# Mutating a minibinder against GcrA

This site on GcrA, a cell cycle regulator from Roseobacteraceae, mixes oily and charged chemistry. Its helices present valine, leucine and isoleucine beside glutamate, aspartate and lysine. A binder has to cover the nonpolar surface without stranding those charges away from water or a partner.

Target sequence: MTGTVSRDDVWRHVVAELLAKGFTVTEISDAIGIHSEAIEAARQDLPTGASPLRALPYVDRAAHRASGQPGAVWFSDPGSSRVSALWFVCPCGCGAVSRITVGMEHKPHMAGPSWRWNGSTNEPTLHPSVHQRDCGWHGWLRDGYWERC

Starting binder, 84 residues: MTKEEAKRLHREGMQAIKDNDFGRVERIIQTLSDAHTTAERLDEEAEKAGDYDAADEHRQLARMTAIQIIQLEQQMAARKAANQ

Modelled complex:
Amino acid sequence: MTGTVSRDDVWRHVVAELLAKGFTVTEISDAIGIHSEAIEAARQDLPTGASPLRALPYVDRAAHRASGQPGAVWFSDPGSSRVSALWFVCPCGCGAVSRITVGMEHKPHMAGPSWRWNGSTNEPTLHPSVHQRDCGWHGWLRDGYWERC
Amino acid sequence: MTKEEAKRLHREGMQAIKDNDFGRVERIIQTLSDAHTTAERLDEEAEKAGDYDAADEHRQLARMTAIQIIQLEQQMAARKAANQ
Repeated sequence: MTGTVSRDDVWRHVVAELLAKGFTVTEISDAIGIHSEAIEAARQDLPTGASPLRALPYVDRAAHRASGQPGAVWFSDPGSSRVSALWFVCPCGCGAVSRITVGMEHKPHMAGPSWRWNGSTNEPTLHPSVHQRDCGWHGWLRDGYWERC
Repeated sequence: MTKEEAKRLHREGMQAIKDNDFGRVERIIQTLSDAHTTAERLDEEAEKAGDYDAADEHRQLARMTAIQIIQLEQQMAARKAANQ
């Protein structure tokens, strides 16, 4: 293995900086057109977050958004209809904040993926598992804890 | 600015780098920077209004343009160094 940077490595340095700044693989792929598989390959084996990891529940969006705490969750409009949005900081520690659609009695009918939710904001359970394609974290949210699978 | 317009500008910027047209690259970076600043302001306004879906849309554009600016700046710098 050489220690020198070739001209082909400029994009790898850019990607490494973007990942270090907390941009997701999908965001980078969408923004600059590099295949997500190449970005994932450039992302080395990263330490995974704790498992199980407490999904700390926030009631204030600004506090959740500012926390950067791996696994932290916030539910927008949790007491209204049978459908809510769950915002969470990726449990892997990459810093990404994702939003997924959840519903209490069945998976909501919406464009894109959705999850069945037990209705608890303090100890949420989702079905099925959550797969963060950008960083590769894959696991369950069960009784308020993220469990890597 | 839309995500599609930002992607088009980014592609034009990468082509301008290949063409050594750094004046064009700088103009594209400025346009993306202005869009980034606007998207950040709109994100903040939507958050205050409680329109979290709109805030997320603005945030996504702000993050997209930030990524594009970082890449264009680094690729331009690398191209300039290679030319010298």

The binder's third helix makes most of the starting contacts. All structures and outcomes here are computed rather than measured, with each effect resting on how a model rates the predicted interface. Mutations are made in the binder, each time on the best design so far, called the baseline.

## R to K at position 63

Is the lysine mutant going to bind the target worse?

Prediction: No, about equally, so the baseline stays. On helix 3, the binder's R63 lies against target F23, forms a salt bridge with E27 and hydrogen-bonds to the G22 backbone. Lysine loses only the hydrogen bond, which suggests that bond is dispensable.

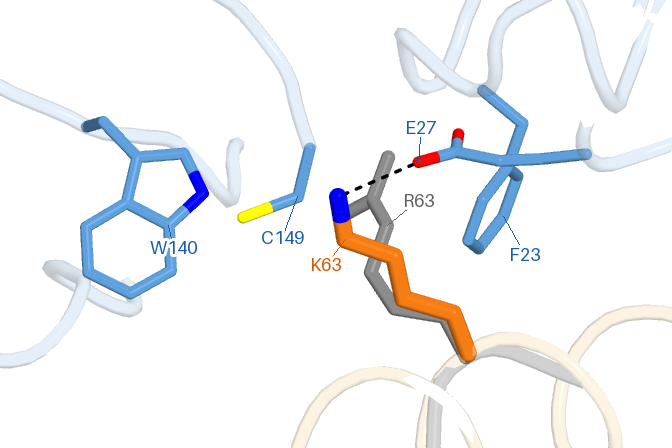
R to K at position 63 near target F23 and E27, with the old binder laid onto the new pose, the old side chain gray, the new orange and target residues blue. In every panel, a dashed line is a polar contact in that particular model; the description keeps to bonds found in a majority of the models.

## A to F at position 66, Q to Y at position 68

What's the verdict on these two aromatics?

Prediction: Unfavorable, with far weaker binding expected, and both are dropped. The binder's A66 grazes target F23, while its Q68 rests on target A31 and hydrogen-bonds to that backbone. The mutant cannot be placed reliably. Crowding is plausible, but neither ring can be singled out.

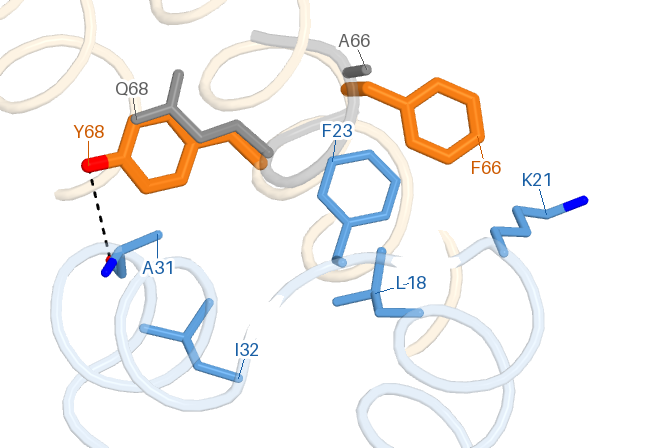
A to F at position 66 and Q to Y at position 68, with target F23, A31 and I32.

## R to D at position 63

Is the aspartate mutant a stronger binder?

Prediction: No, it is modelled as weaker and is discarded. Aspartate still touches target F23, but the salt bridge to target E27 gives way to two neighboring negative charges, and the pose shifts. Since lysine is tolerated, charge reversal is the likely cause.

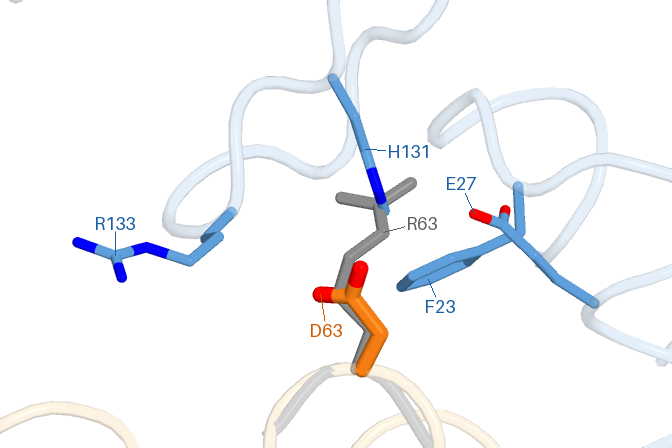
R to D at position 63, overlaid on the new pose, with target F23 and E27.

## K to Y at position 7, E to D at position 47

How does this pair change affinity?

Prediction: It probably leaves affinity unchanged, and the baseline stands. On helix 1, the binder's K7 rests against target D30, which tyrosine only brushes. On helix 2, shortening E47 removes its salt bridges to target R61 and R65, hinting that they contribute little overall.

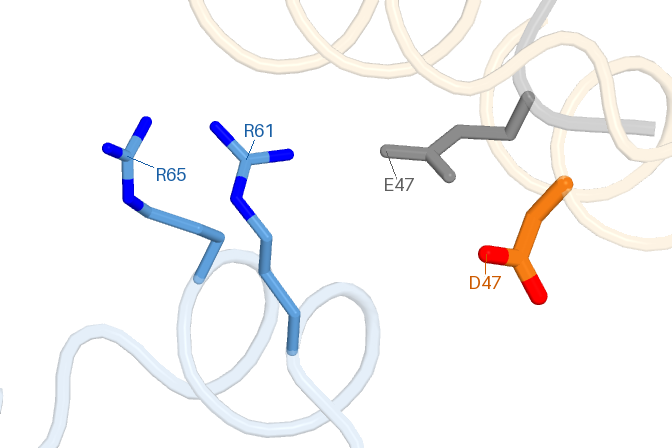
E to D at position 47, with target R61 and R65.

## K to E at position 7

True or false: relative to the baseline, glutamate here would favor binding.

Prediction: False; it would disfavor binding and is not kept. Lysine's contact with target D30 disappears, glutamate finds no steady partner, and the binder sits differently. Repulsion from D30 could explain why an acid fares worse than the uncharged tyrosine.

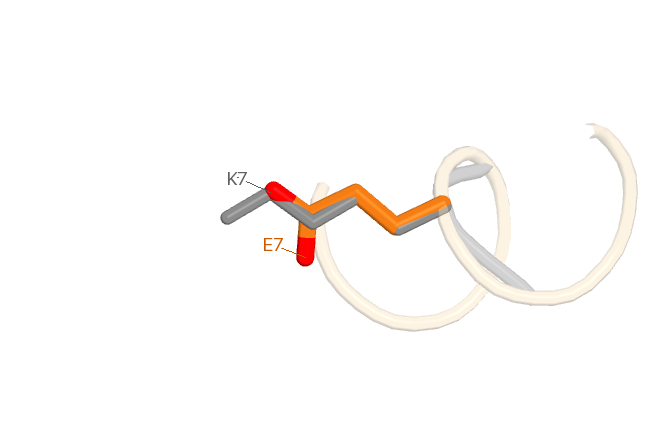
K to E at position 7, overlaid on the new pose, with no target residue near enough to draw.

## Q to Y at position 74, Q to M at position 75

Can these mutations be regarded as beneficial for engaging the target?

Prediction: No, together they are inconsequential, and the baseline remains. Tyrosine keeps glutamine's contact with target V14 but lacks its hydrogen bond to target E17. Methionine lies against target V10, like the glutamine it replaces.

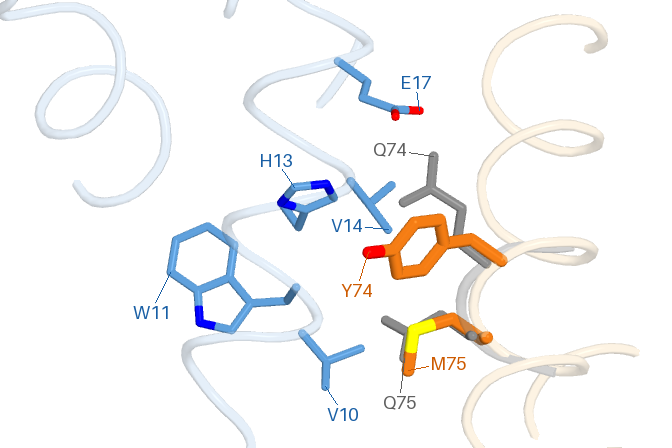
Q to Y at position 74 and Q to M at position 75, with target V10, V14 and E17.

## M to S at position 64

Is the serine mutant going to bind worse?

Prediction: No, about equally, and methionine stays. The binder's M64 covers target D30 and A31, whereas serine hardly reaches A31. New contacts may compensate: binder K3 pairs with target D30, and binder I67 meets target I32.

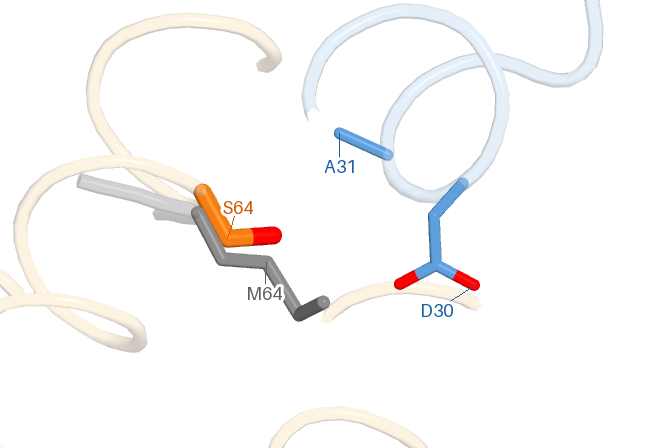
M to S at position 64, with target D30 and A31.

## E to Q at position 47

What's the verdict on exchanging this acid for its amide?

Prediction: Favorable. Modelled binding improves, and this mutant becomes the baseline. Glutamate's salt bridges to target R61 and R65 vanish. In a shifted pose, glutamine hydrogen-bonds to the backbone of target V59 and D60 and touches target V59 and A63.

Binder Y52 also gains a hydrogen bond to target D60, and binder R59 escapes the like charge of target R65. An amide can donate hydrogen bonds and is cheaper to bury than a carboxylate, so either property might encourage this rearrangement.

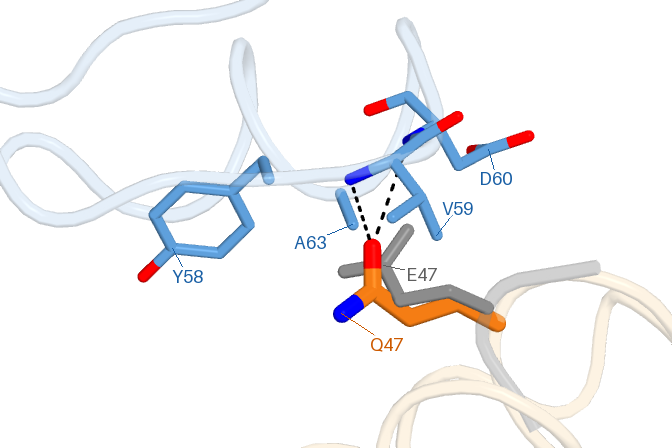
E to Q at position 47, overlaid on the new pose, with target V59, D60 and A63.

## R to N at position 63, I to T at position 67

Is this double mutant a stronger binder?

Prediction: No, it is computed to be far weaker and is rejected. The binder's I67 nestles among target L18, F23, E27, I28 and A31, while its R63 pairs with E27. No dependable pose emerges for the mutant. Losing both nonpolar bulk and positive charge probably undermines this patch, in unknown shares.

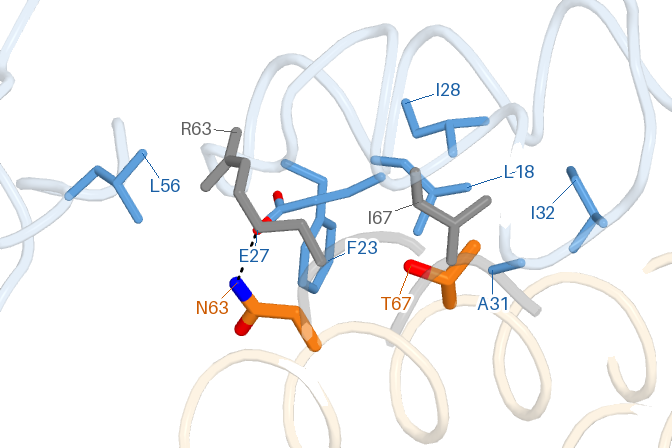
R to N at position 63 and I to T at position 67, with target L18, F23, E27 and I28.

## Q to F at position 47, R to T at position 59

How do these mutations change affinity?

Prediction: They probably lower it, so neither carries forward. The pose shifts, and phenylalanine trades glutamine's backbone hydrogen bonds for contact with target R61, W74 and W87. Threonine meets target R65, giving up arginine's contacts with target L56 and Y58 and its bond to the P57 backbone. Either exchange could be responsible.

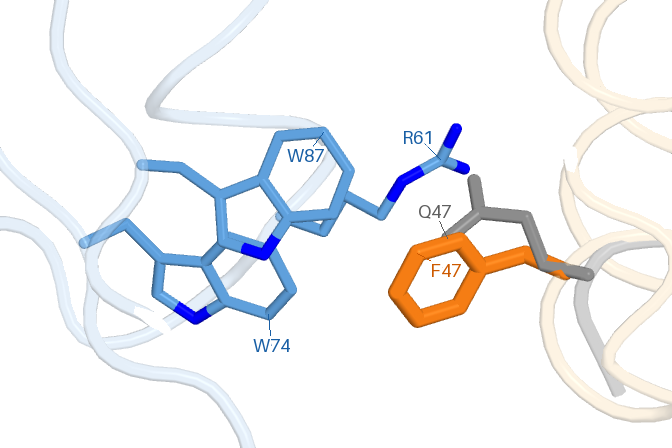
Q to F at position 47, overlaid on the new pose, with target R61, W74 and W87.

## Q to M at position 47, M to R at position 64

True or false: this pair would favor binding over the baseline.

Prediction: False; binding would be essentially unaffected, and the baseline holds. The pose shifts, and methionine keeps none of glutamine's steady contacts. Arginine preserves the packing against target D30 and A31 and adds a salt bridge to D30. The effects may cancel, or both may be small.

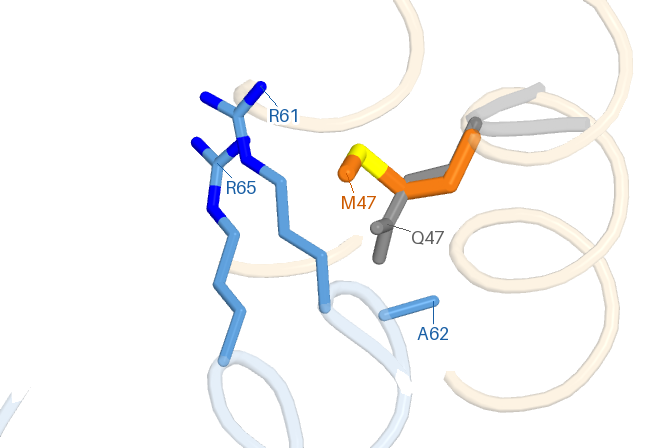
Q to M at position 47, overlaid on the new pose, with target R61, A62 and R65.

## R to F at position 63, Q to W at position 74

Can these aromatics be regarded as beneficial?

Prediction: No, the pair is detrimental and is dropped. Phenylalanine touches target F23, E27 and R54 but forfeits arginine's salt bridge and backbone hydrogen bond. Tryptophan retains glutamine's interactions with target V14 and E17 and adds H13. The lost charge is a plausible cause, though this mutant does not isolate it.

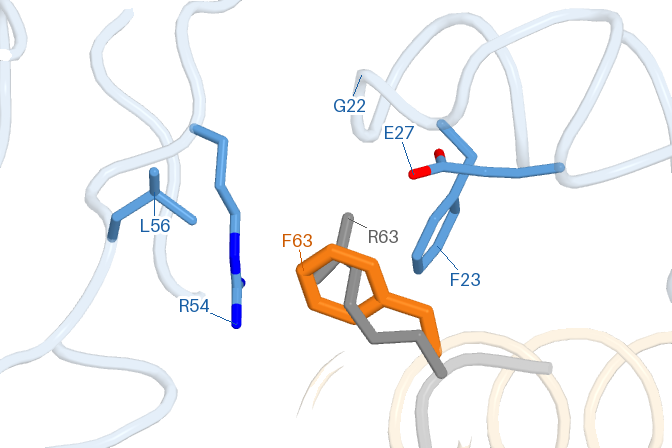
R to F at position 63, with target G22, F23, E27 and R54.

## I to L at position 67

Is the leucine mutant a stronger binder?

Prediction: No, it is expected to be weaker, so isoleucine stays. Both isomers touch target L18, F23, E27, I28 and A31, so the local contacts do not explain the difference. Leucine's branching may fit less snugly and nudge the binder, whose Q47 loses hold of target V59.

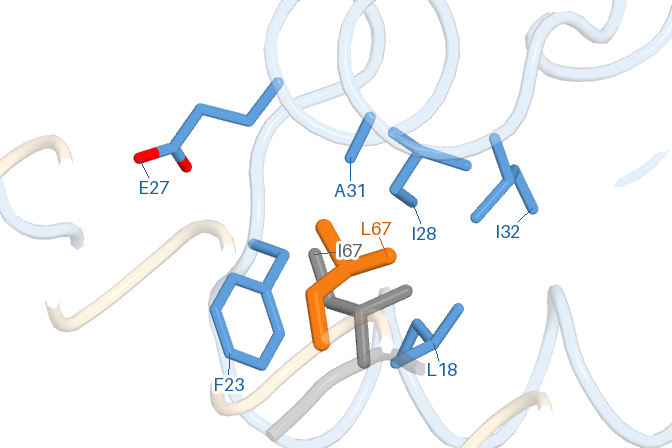
I to L at position 67, with target L18, F23, I28 and A31.

## Q to A at position 75

How does trimming this side chain change affinity?

Prediction: It probably leaves affinity unchanged, and glutamine is retained. Alanine loses the contact with target V10, and binder K3 and K7 lose their salt bridges to target D30. None of these interactions appears essential.

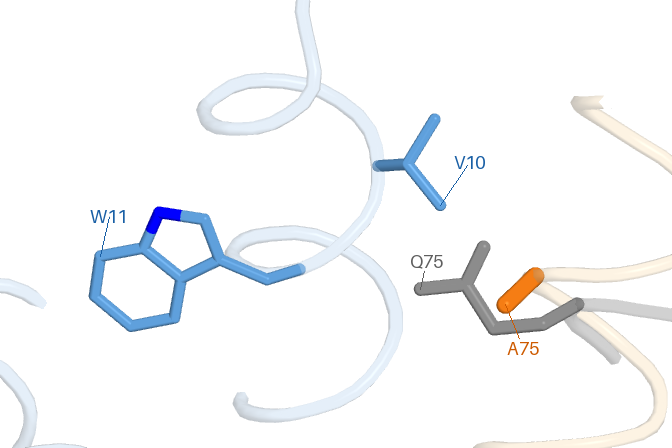
Q to A at position 75, with target V10 and W11.

## K to R at position 7, E to M at position 44

True or false: these mutations would favor binding.

Prediction: False; binding would be about the same, and neither is adopted. Arginine keeps lysine's salt bridge to target D30 and hydrogen-bonds to its backbone. Methionine rests on target V59 as glutamate does, so both replacements seem to fill the existing roles.

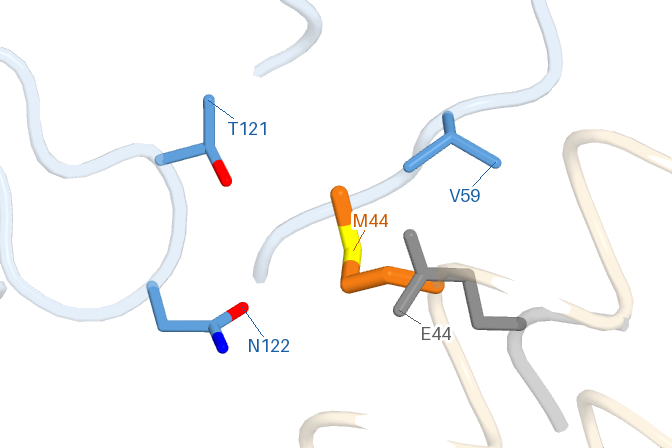
E to M at position 44, with target V59, T121 and N122.

## Q to L at position 74

Can leucine here be regarded as beneficial for engaging the target?

Prediction: No, it is strongly detrimental and is discarded. Glutamine touches target V14 and hydrogen-bonds to E17, whereas leucine meets target V10 and I32 in a different pose. The earlier tyrosine mutant loses that bond harmlessly, so the trouble may be that a wholly nonpolar side chain seeks oilier surroundings and displaces the helix.

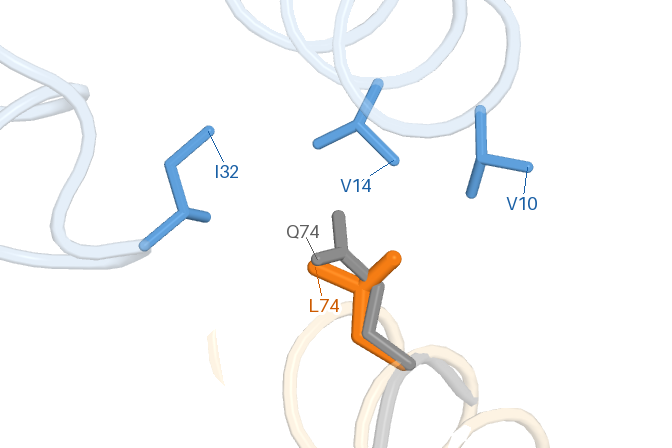
Q to L at position 74, overlaid on the new pose, with target V10, V14 and I32.

## Q to K at position 74

Is the lysine mutant going to bind worse?

Prediction: No, about equally, leaving the baseline in place. Lysine maintains contact with target V14 and replaces the hydrogen bond to target E17 with a salt bridge. Like glutamine, it offers a carbon stem and a polar tip, which seems to suit these two neighbors.

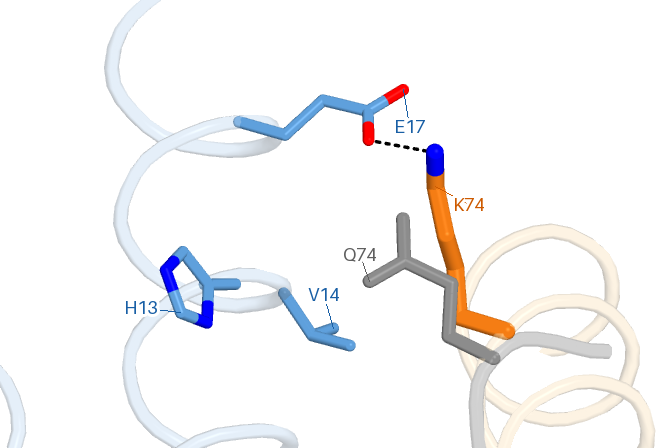
Q to K at position 74, with target H13, V14 and E17.

## Q to H at position 47

What's the verdict on histidine here?

Prediction: Neutral. Modelled binding is about unchanged, and glutamine stays. Histidine loses the bonds to the backbone of target V59 and D60 and makes no lasting contact. Glutamine's earlier advantage may therefore owe more to removing a negative charge than to those bonds.

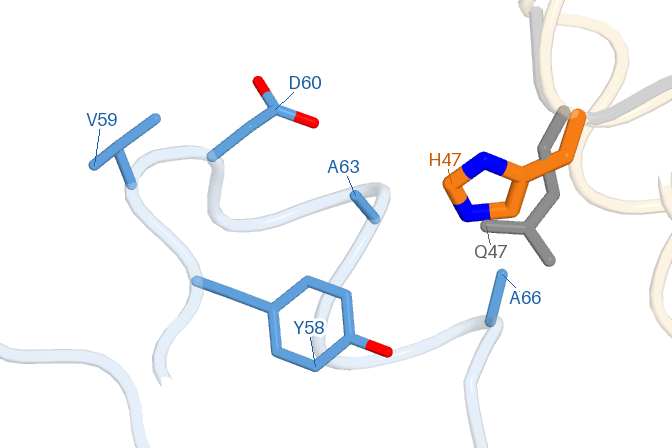
Q to H at position 47, with target V59, D60 and A63.

## A to E at position 66, Q to Y at position 74

Is this double mutant going to bind the target worse?

Prediction: No, better, and it becomes the baseline. Glutamate lies against target F23, which alanine only skims. Tyrosine keeps the contact with target V14 and the hydrogen bond to E17, and now also presses against E17. The pose shifts, bringing binder I67 onto target I32. Broader packing may explain the gain, but neither mutation is tested alone.

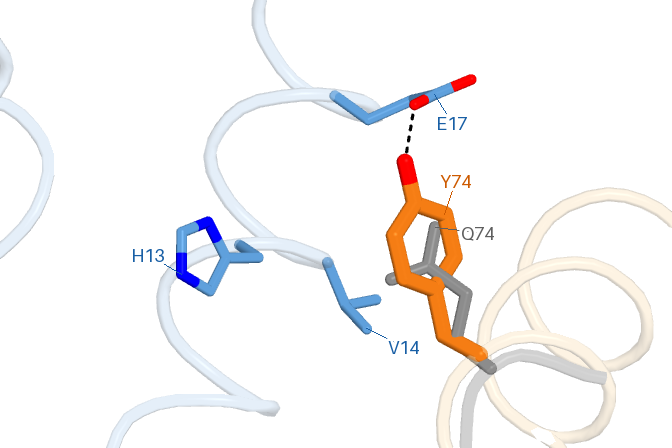
Q to Y at position 74, with target H13, V14 and E17.

## What this target wants from a binder

The best design carries E to Q at position 47, A to E at position 66 and Q to Y at position 74. Its predicted binding is far better than the starting design's, and its interface is modelled with confidence.

Final sequence: MTKEEAKRLHREGMQAIKDNDFGRVERIIQTLSDAHTTAERLDEEAQKAGDYDAADEHRQLARMTEIQIIQLEYQMAARKAANQ

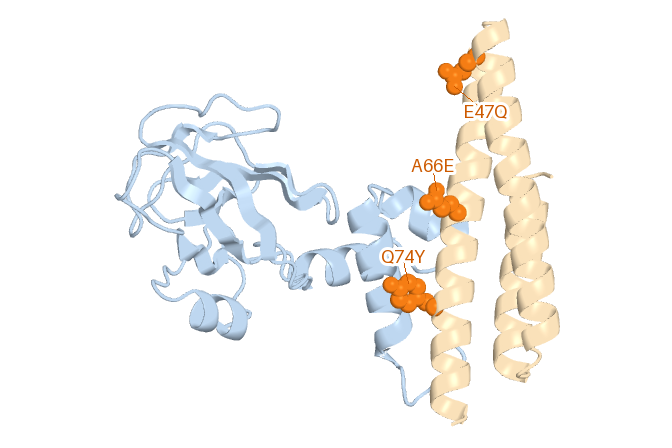
The final complex, with the target pale blue, the binder pale orange and side chains that differ from the start as orange spheres.

The predictions favor an interface carried by binder helix 3. At its center, I67 fits the nonpolar patch around target L18, F23 and I28, and is preferred even to leucine. Binder Q68, I70 and Q71 extend the contact, though their individual contributions are untested.

Binder position 63 favors arginine or lysine opposite target E27. Position 74 suits a side chain that both covers target V14 and offers E17 a polar group: glutamine, lysine or, in the best design, tyrosine together with glutamate at 66. Position 47 does better with glutamine or histidine than with glutamate, although it makes no steady contact in the final complex. Positions 64 and 75 are forgiving.

The predictions argue against acids at binder positions 7 and 63 and leucine at 67 or 74. They also disfavor paired aromatics at 66 and 68 or at 63 and 74, asparagine at 63 with threonine at 67, and phenylalanine at 47 with threonine at 59.